The starting design was an 85-residue helical minibinder aimed at a peptidase A2 domain-containing protein from Candidatus Blackburnbacteria.

Target sequence: MNFPYLVLPGGSLTPRPLLPVTYKYKDYTTKDVLALVDSGADYSFASLRMALELGIKLKGKKQIPIRGFSGSVTECFPEQLFIRIAGREVLTTIYFGGPLTHEFIPIIGQETFFDKAKITFERYKQAFSVEWRNKPSKRK

Starting design: SYAEDLLNLARKLAEEGEVTEKEAEEILRELQRAIDEFRAAKGDEREQERVRRIAYDALSILIVLVDPEEFPELHEAMKEALRSI

The predicted pose of the binder on its target:
């Protein structure tokens, strides 16, 4: 599957490898949310605003310290949920965190998406492609 | 200010570690008052930013304390507060 690089409204003018992703937790599914396909991220991240929207119970959940590029540490709440990305539904751990005052787009990192797909970035064409490593399940 | 009252309530509840049904009703009232304070400050960007920061600090505490299945009305109110502020 081939995808264009996109520019986010109101932000940086740099085109980026963004994919529409839906997040499913229990009986709730988000609308399509543009997420950054980020080979430099170990994990997938989303905001606490999304955790609230999904109805994720944070009370009593362990926080995991996650170190960013600058060396700053963010305490995140991991949760397993299904995401729909590049035409498939996958079970993924999302790390929810960051201050509520900080708006950021979700990040799709090395675990799990990059374990399951060959991703080719052609920045000079402003395009990237996704080839799933395995055939879809019989009822996907 | 109403936003400060909400934050003080959130901090008190964080020390207790639990939220009772009565306390959830109190949070609902204080949350609405903080939203009203924010709206009343329309046209004063400095005051709106002050109220927003305080309310978001309170919400950051409350989102960890409030179980959405135990207090679904309060959970919805917190979602609405984030959209309104």
């Amino acid at each position: 599957m081939n995808f264009p690089y996109l520019v986010l409204p109101g932000g940086s003018l740099t085109p980026r490898p963004l994919l529409p992703v839906t997040y499913k937790y229990k009986d709730y599914t988000t609308k399509d949310v543009l997420a950054l396909v980020d080979s430099g991220a170990d994990y997938s991240f989303a905001s606490l605003r999304m955790a609230l929207e999904l109805g994720i119970k944070l009370k009593g959940k362990k926080q995991i310290p996650i170190r960013g590029f600058s060396g700053s540490v963010t305490e995140c709440f991991p949760e397993q949920l299904f995401i729909r990305i590049a035409g498939r539904e996958v079970l993924t751990t999302i790390y929810f965190g960051g201050p509520l005052t900080h708006e950021f787009i979700p990040i799709i990192g090395q675990e799990t998406f990059f374990d399951k797909a060959k991703i080719t970035f052609e920045r000079y064409k402003q395009a990237f492609s996704v080839e799933w490593r395995n055939k879809p399940s019989k009822r996907k | 200010s109403y936003a400060e009252d909400l934050l003080n309530l959130a901090r008190k509840l964080a020390e207790e570690g639990e939220v009772t049904e009565k306390e959830a009703e109190e949070i609902l009232r204080e949350l609405q008052r903080a939203i009203d304070e924010f709206r009343a400050a329309k046209g004063d960007e400095r005051e709106q930013e002050r109220v927003r920061r305080i309310a978001y600090d309170a919400l950051s505490i409350l989102i960890v304390l409030v179980d959405p299945e135990e207090f679904p009305e309060l959970h919805e109110a917190m979602k609405e507060a984030l959209r309104s502020i």

The binder sat on the target through helices 3 and 4 and the loop between them. Its I63, H75, M78, K79 and L82 gathered around the target's L52, while its Y56 reached the target's R49, L100 and T101. Salt bridges joined binder D67 to target K57, binder E69 to target K26, and binder K79 and R83 to target E53.

None of these binders was made or assayed; all structures and effects on binding are predictions. Each mutant carried one replacement and was compared with the parent sequence, the best design up to that point.

## E70W

The binder's loop residue E70, which only grazed target K59, became tryptophan. The mutant was a poorer predicted binder. W70 found no lasting contact, although binder G17 gained a backbone hydrogen bond to K59. The large ring probably had nothing to rest against.

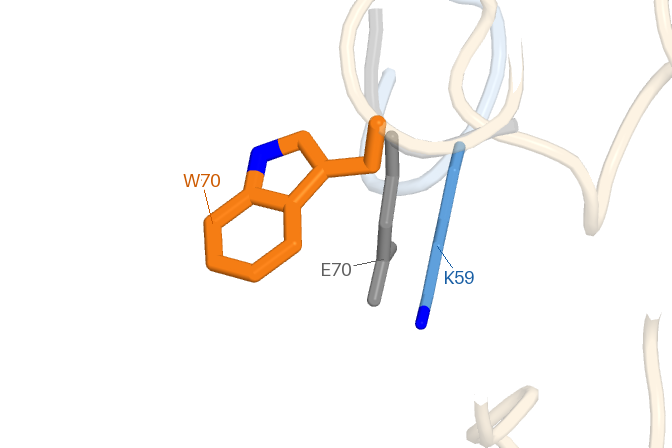
E70W near target K59, with the old side chain gray, the new one orange and the target blue. Only one of the repeated predictions is pictured each time, with dashes for its possible hydrogen bonds; some don't hold up in repeat predictions, and the text doesn't count them.

## H75R

In helix 4, binder H75 lay against target L52 and hydrogen-bonded to its backbone. Arginine here gave a better predicted binder, and H75R entered the parent sequence. R75 still rested on L52 but bonded to the backbone of target I56. Its length and flexible hydrogen-bond donors probably suited the carbonyls where the target's helix ends.

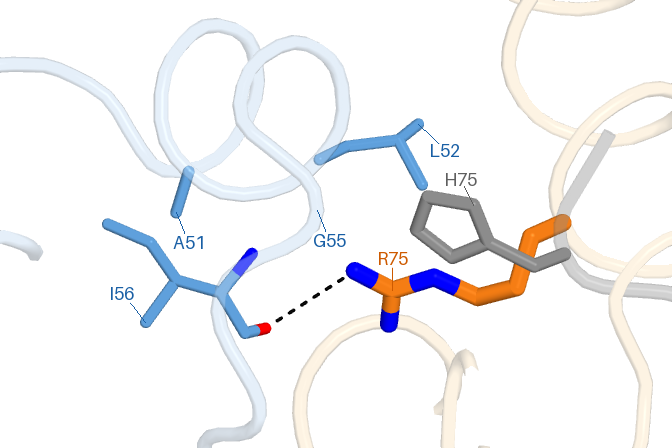
H75R with target A51, L52, G55 and I56.

## E70Y

Binder E70, now in a salt bridge with target K59, was changed to tyrosine. This was a much poorer predicted binder, with no reliable placement on the target. The charge pair was no longer possible and, as with tryptophan, an aromatic ring may have fitted this loop badly.

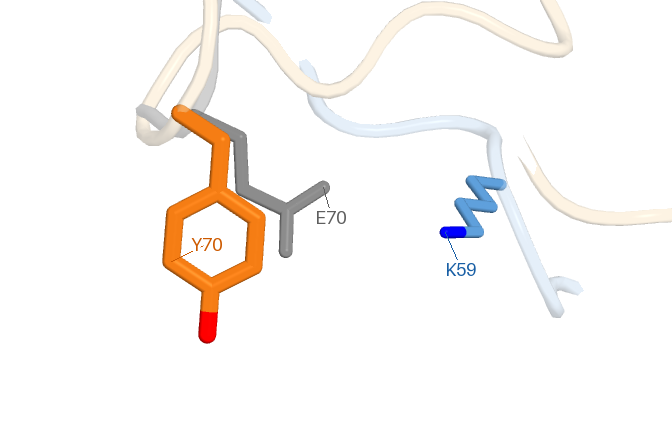
E70Y overlaid on the parent's pose, near target K59.

## Y56H

Histidine replaced binder Y56, a helix 3 residue lying against target L100 and T101. The result was a far poorer predicted binder whose position on the target was uncertain. The smaller ring may have covered that surface less well, though the contacts did not establish a cause.

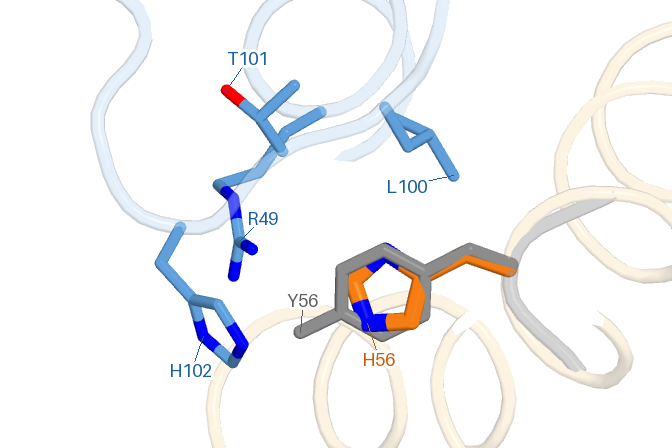
Y56H overlaid on the parent's pose, with target R49, L100, T101 and H102.

## D67K

The binder's loop residue D67 leaned on target K57 and formed a salt bridge with it. Lysine made the design a much poorer predicted binder, and no convincing complex emerged. Reversing the charge presumably turned attraction into repulsion.

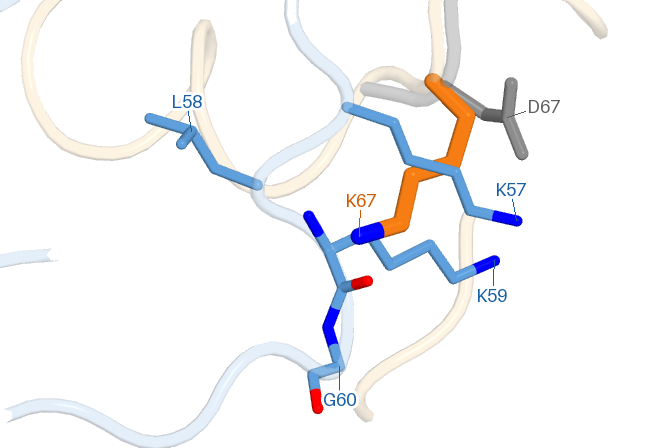
D67K overlaid on the parent's pose, with target K57, L58, K59 and G60.

## S60N

Binder S60, in helix 3, just brushed target L48 and L100. The asparagine mutant was a far poorer predicted binder, even though N60 touched L100 and hydrogen-bonded to its backbone. Fitting a larger polar group beside two leucines may have cost more than the bond returned.

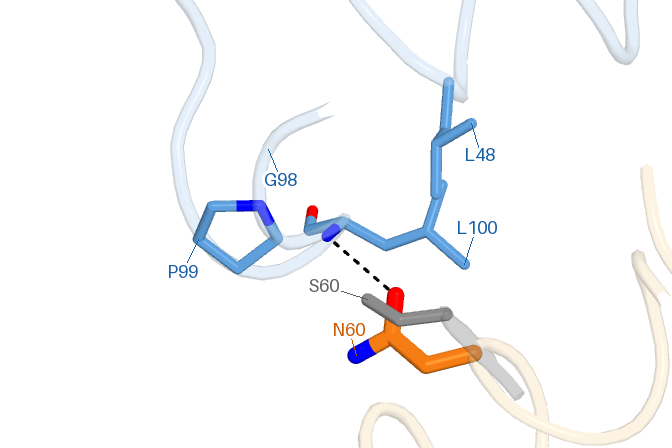
S60N with target L48, G98, P99 and L100.

## Y56E

Glutamate took the place of binder Y56 and its ring's contacts with target L100 and T101. The mutant was a comparable predicted binder, so the parent kept tyrosine. E56 touched only L100, and the bridge from binder E70 to target K59 disappeared. A negative charge near target R49 may have offset the lost packing.

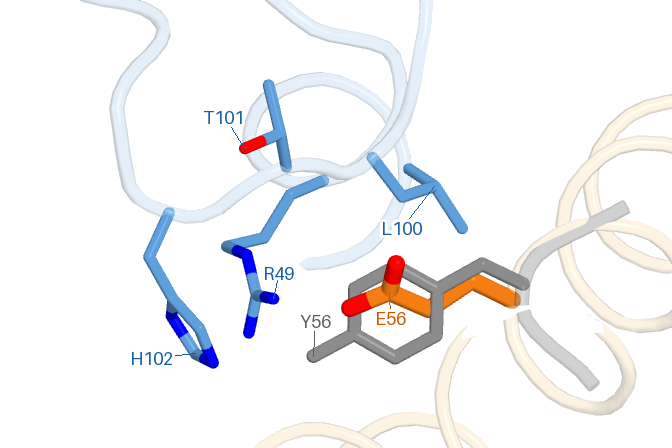
Y56E with target R49, L100, T101 and H102.

## R75Y

Binder R75, resting on target L52 and bonded to the I56 backbone, became tyrosine. A poorer predicted binder resulted. Y75 bonded to the backbone of both residues and touched target L52 and G55, but binder V64 lost its backbone bond to target K59, and binder M78 left L52. The rigid ring may have made its contacts at its neighbours' expense.

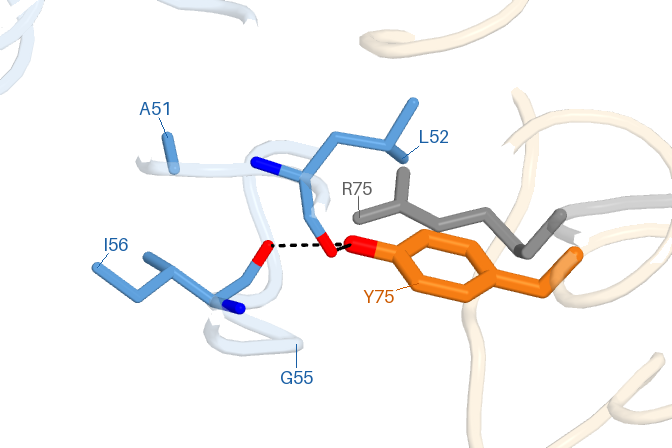
R75Y with target A51, L52, G55 and I56.

## Y56K

Lysine was put in place of binder Y56, against target L100 and T101. It yielded a much poorer predicted binder that could not be placed with confidence. Since glutamate was tolerated, repulsion from target R49 seemed a likelier cause than loss of the ring alone.

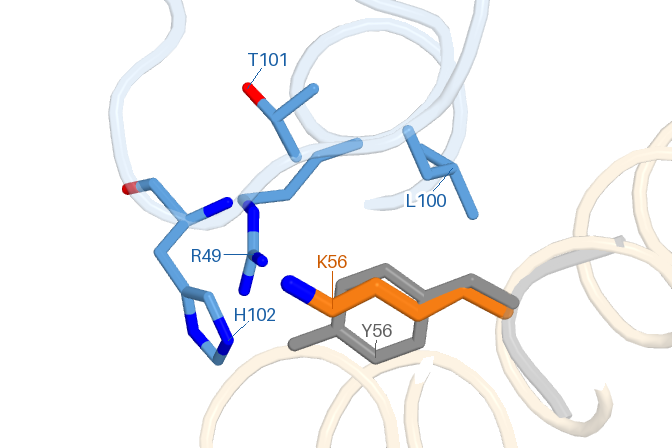
Y56K overlaid on the parent's pose, with target R49, L100, T101 and H102.

## L82M

Binder L82, in helix 4, sat against target R49. With methionine there, the design was a far poorer predicted binder and lacked a dependable binding position. Leucine's branched shape may have mattered, but the contacts did not explain so large an effect.

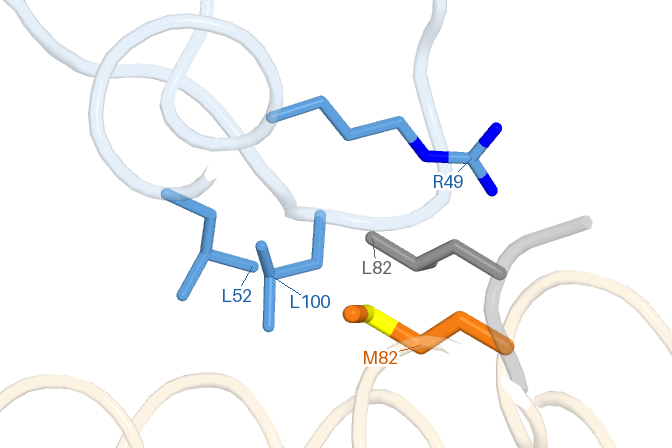
L82M with target R49, L52 and L100.

## E69V

Valine replaced the binder's loop residue E69, then only lightly touching target K26. As a predicted binder the mutant was about level with the parent, and it was not kept. V69 made no persistent contact, and binder E70 lost its bridge to target K59, suggesting that both peripheral interactions contributed little.

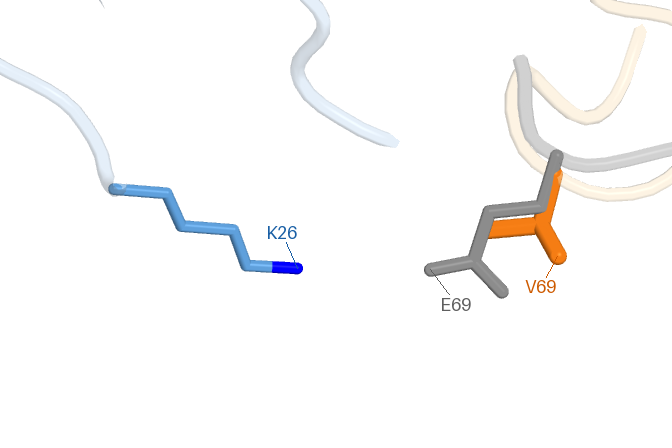
E69V near target K26.

## S60A

Binder S60, on the fringe of target L48 and L100, was trimmed to alanine. This mutant was a better predicted binder and became the parent sequence. A60 nestled against L100, binder Y56 regained a hydrogen bond to target R49, and binder R75 shifted its backbone bond from target I56 to L52. Alanine probably suited the tight, nonpolar spot, and it also favors helices.

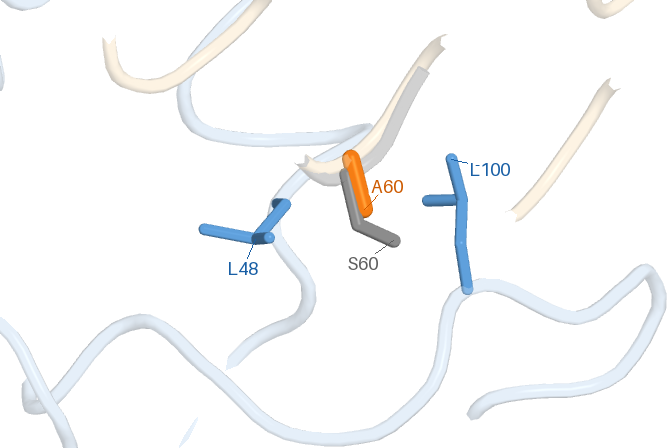
S60A with target L48 and L100.

## M78V

In helix 4, binder M78 pressed on target L52. Shortening it to valine produced a much poorer predicted binder. V78 still reached L52, but binder R75 no longer packed there and binder K79 lost its bridge to target E53. The beta-branched side chain may have unsettled how the helix sat.

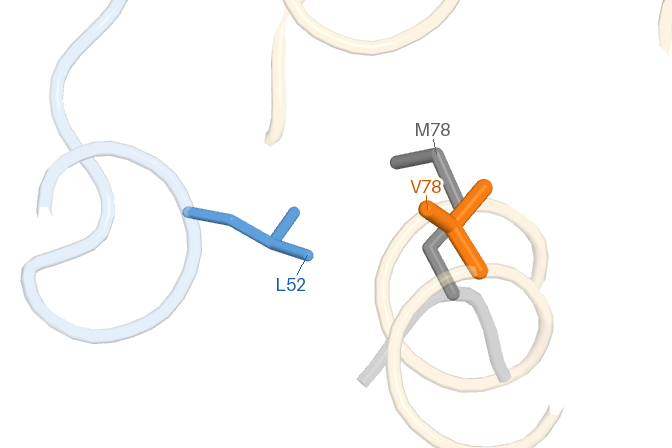
M78V with target L52.

## P68E

The binder's loop residue P68 lay across target G55, I56 and K57. Its glutamate replacement was a far poorer predicted binder. E68 only skimmed G55, and binder R75 lost its bonds to the backbone of target L52 and E53. Proline probably supplied both a snug surface and a stiff loop.

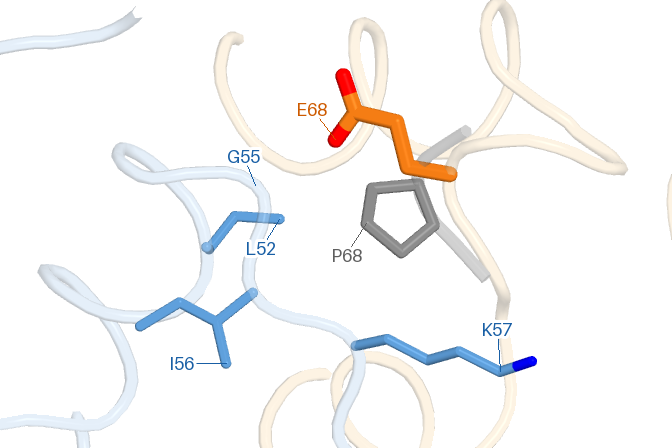
P68E with target L52, G55, I56 and K57.

## D67S

Serine replaced binder D67, the charged partner of target K57. The mutant proved a poorer predicted binder. S67 hardly reached K57, and binder R75 and K79 lost polar contacts with the target. Removing the charge hurt less than reversing it, consistent with a useful salt bridge.

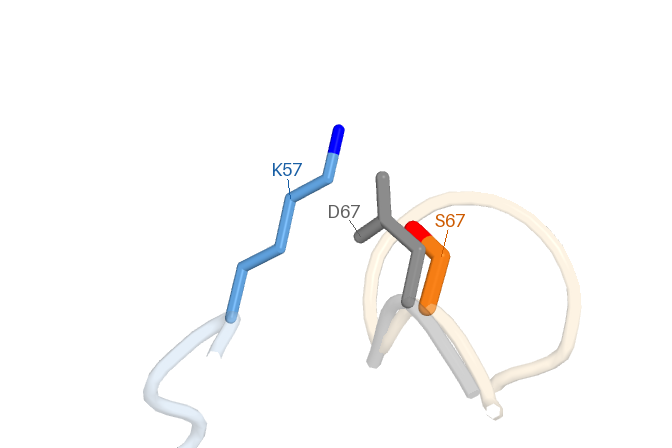
D67S with target K57.

## L65P

Binder L65, near the end of helix 3 and in marginal contact with target K59, became proline. This too was a poorer predicted binder. P65 stayed marginal, while binder I63 moved from target L48 toward A51 and L58. Proline, lacking a backbone NH, may have distorted the helix end.

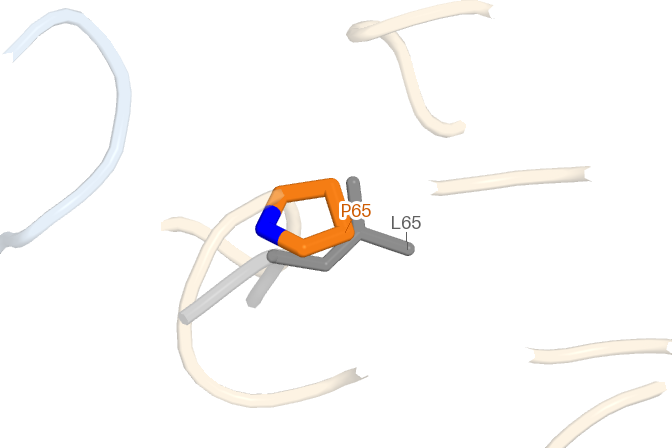
L65P, with no target residue close enough to be drawn.

## I63R

Binder I63, in helix 3, was seated against target L48 and L52. Arginine left a much poorer predicted binder with no well-defined position on the target. A long, charged side chain was probably hard to bury between these leucines.

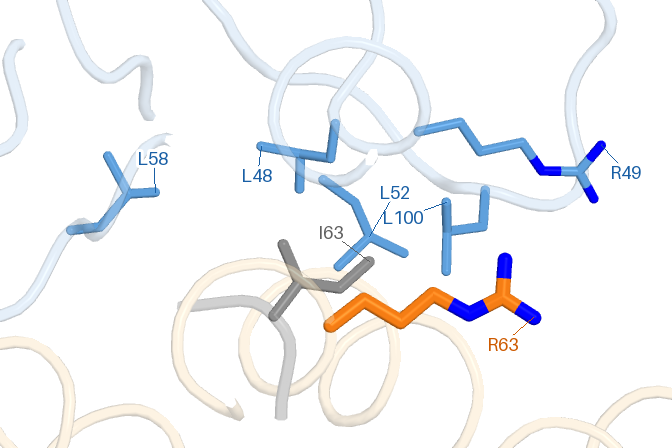
I63R with target L48, R49, L52, L58 and L100.

## A60L

Binder A60, tucked against target L100, was enlarged to leucine. The mutant was a poorer predicted binder, although L60 touched both target L48 and L100. Taken with asparagine and serine, this suggested that the position favored a side chain both small and nonpolar.

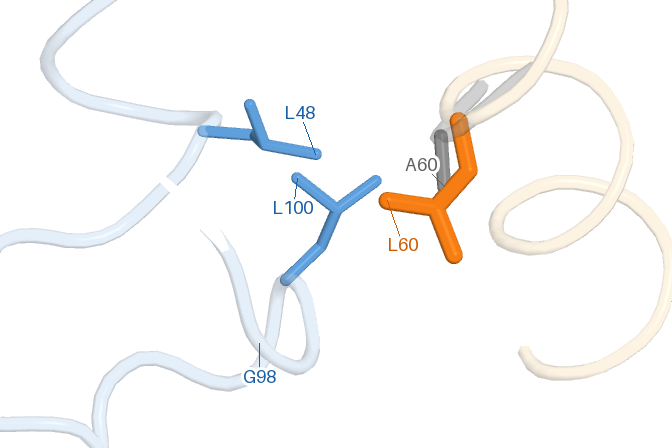
A60L with target L48, G98 and L100.

## The resulting design

The best design overall was S60A/H75R, a far better predicted binder than the start, with a confidently modelled interface.

Final sequence: SYAEDLLNLARKLAEEGEVTEKEAEEILRELQRAIDEFRAAKGDEREQERVRRIAYDALAILIVLVDPEEFPELREAMKEALRSI

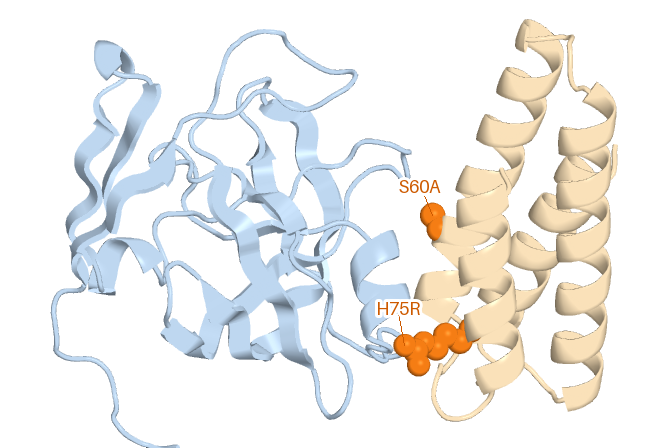
The final complex, with the target pale blue, the binder pale orange and the S60A/H75R side chains as orange spheres.

## What the target wanted

The predictions favored nonpolar cover for the target's L48, L52 and L100, from isoleucine at binder position 63, methionine at 78 and a small alanine at 60, with leucine at 82 against target R49. Along the target's G55–K59 loop, they favored binder P68 for packing and D67 for pairing with K57, while binder V64 supplied a backbone bond to K59. Arginine did best at binder position 75, reaching the target's backbone around L52 and E53. Binder position 56 accepted tyrosine or glutamate, and 69 tolerated losing its charge.

In the binder, the predictions disfavored lysine at 56 or 67, histidine at 56, arginine at 63, larger side chains at 60, proline at 65 and aromatic rings at 70. Even modest hydrophobic swaps at 78 and 82 were costly, and added contacts at 60 and 75 did not by themselves make a better predicted binder.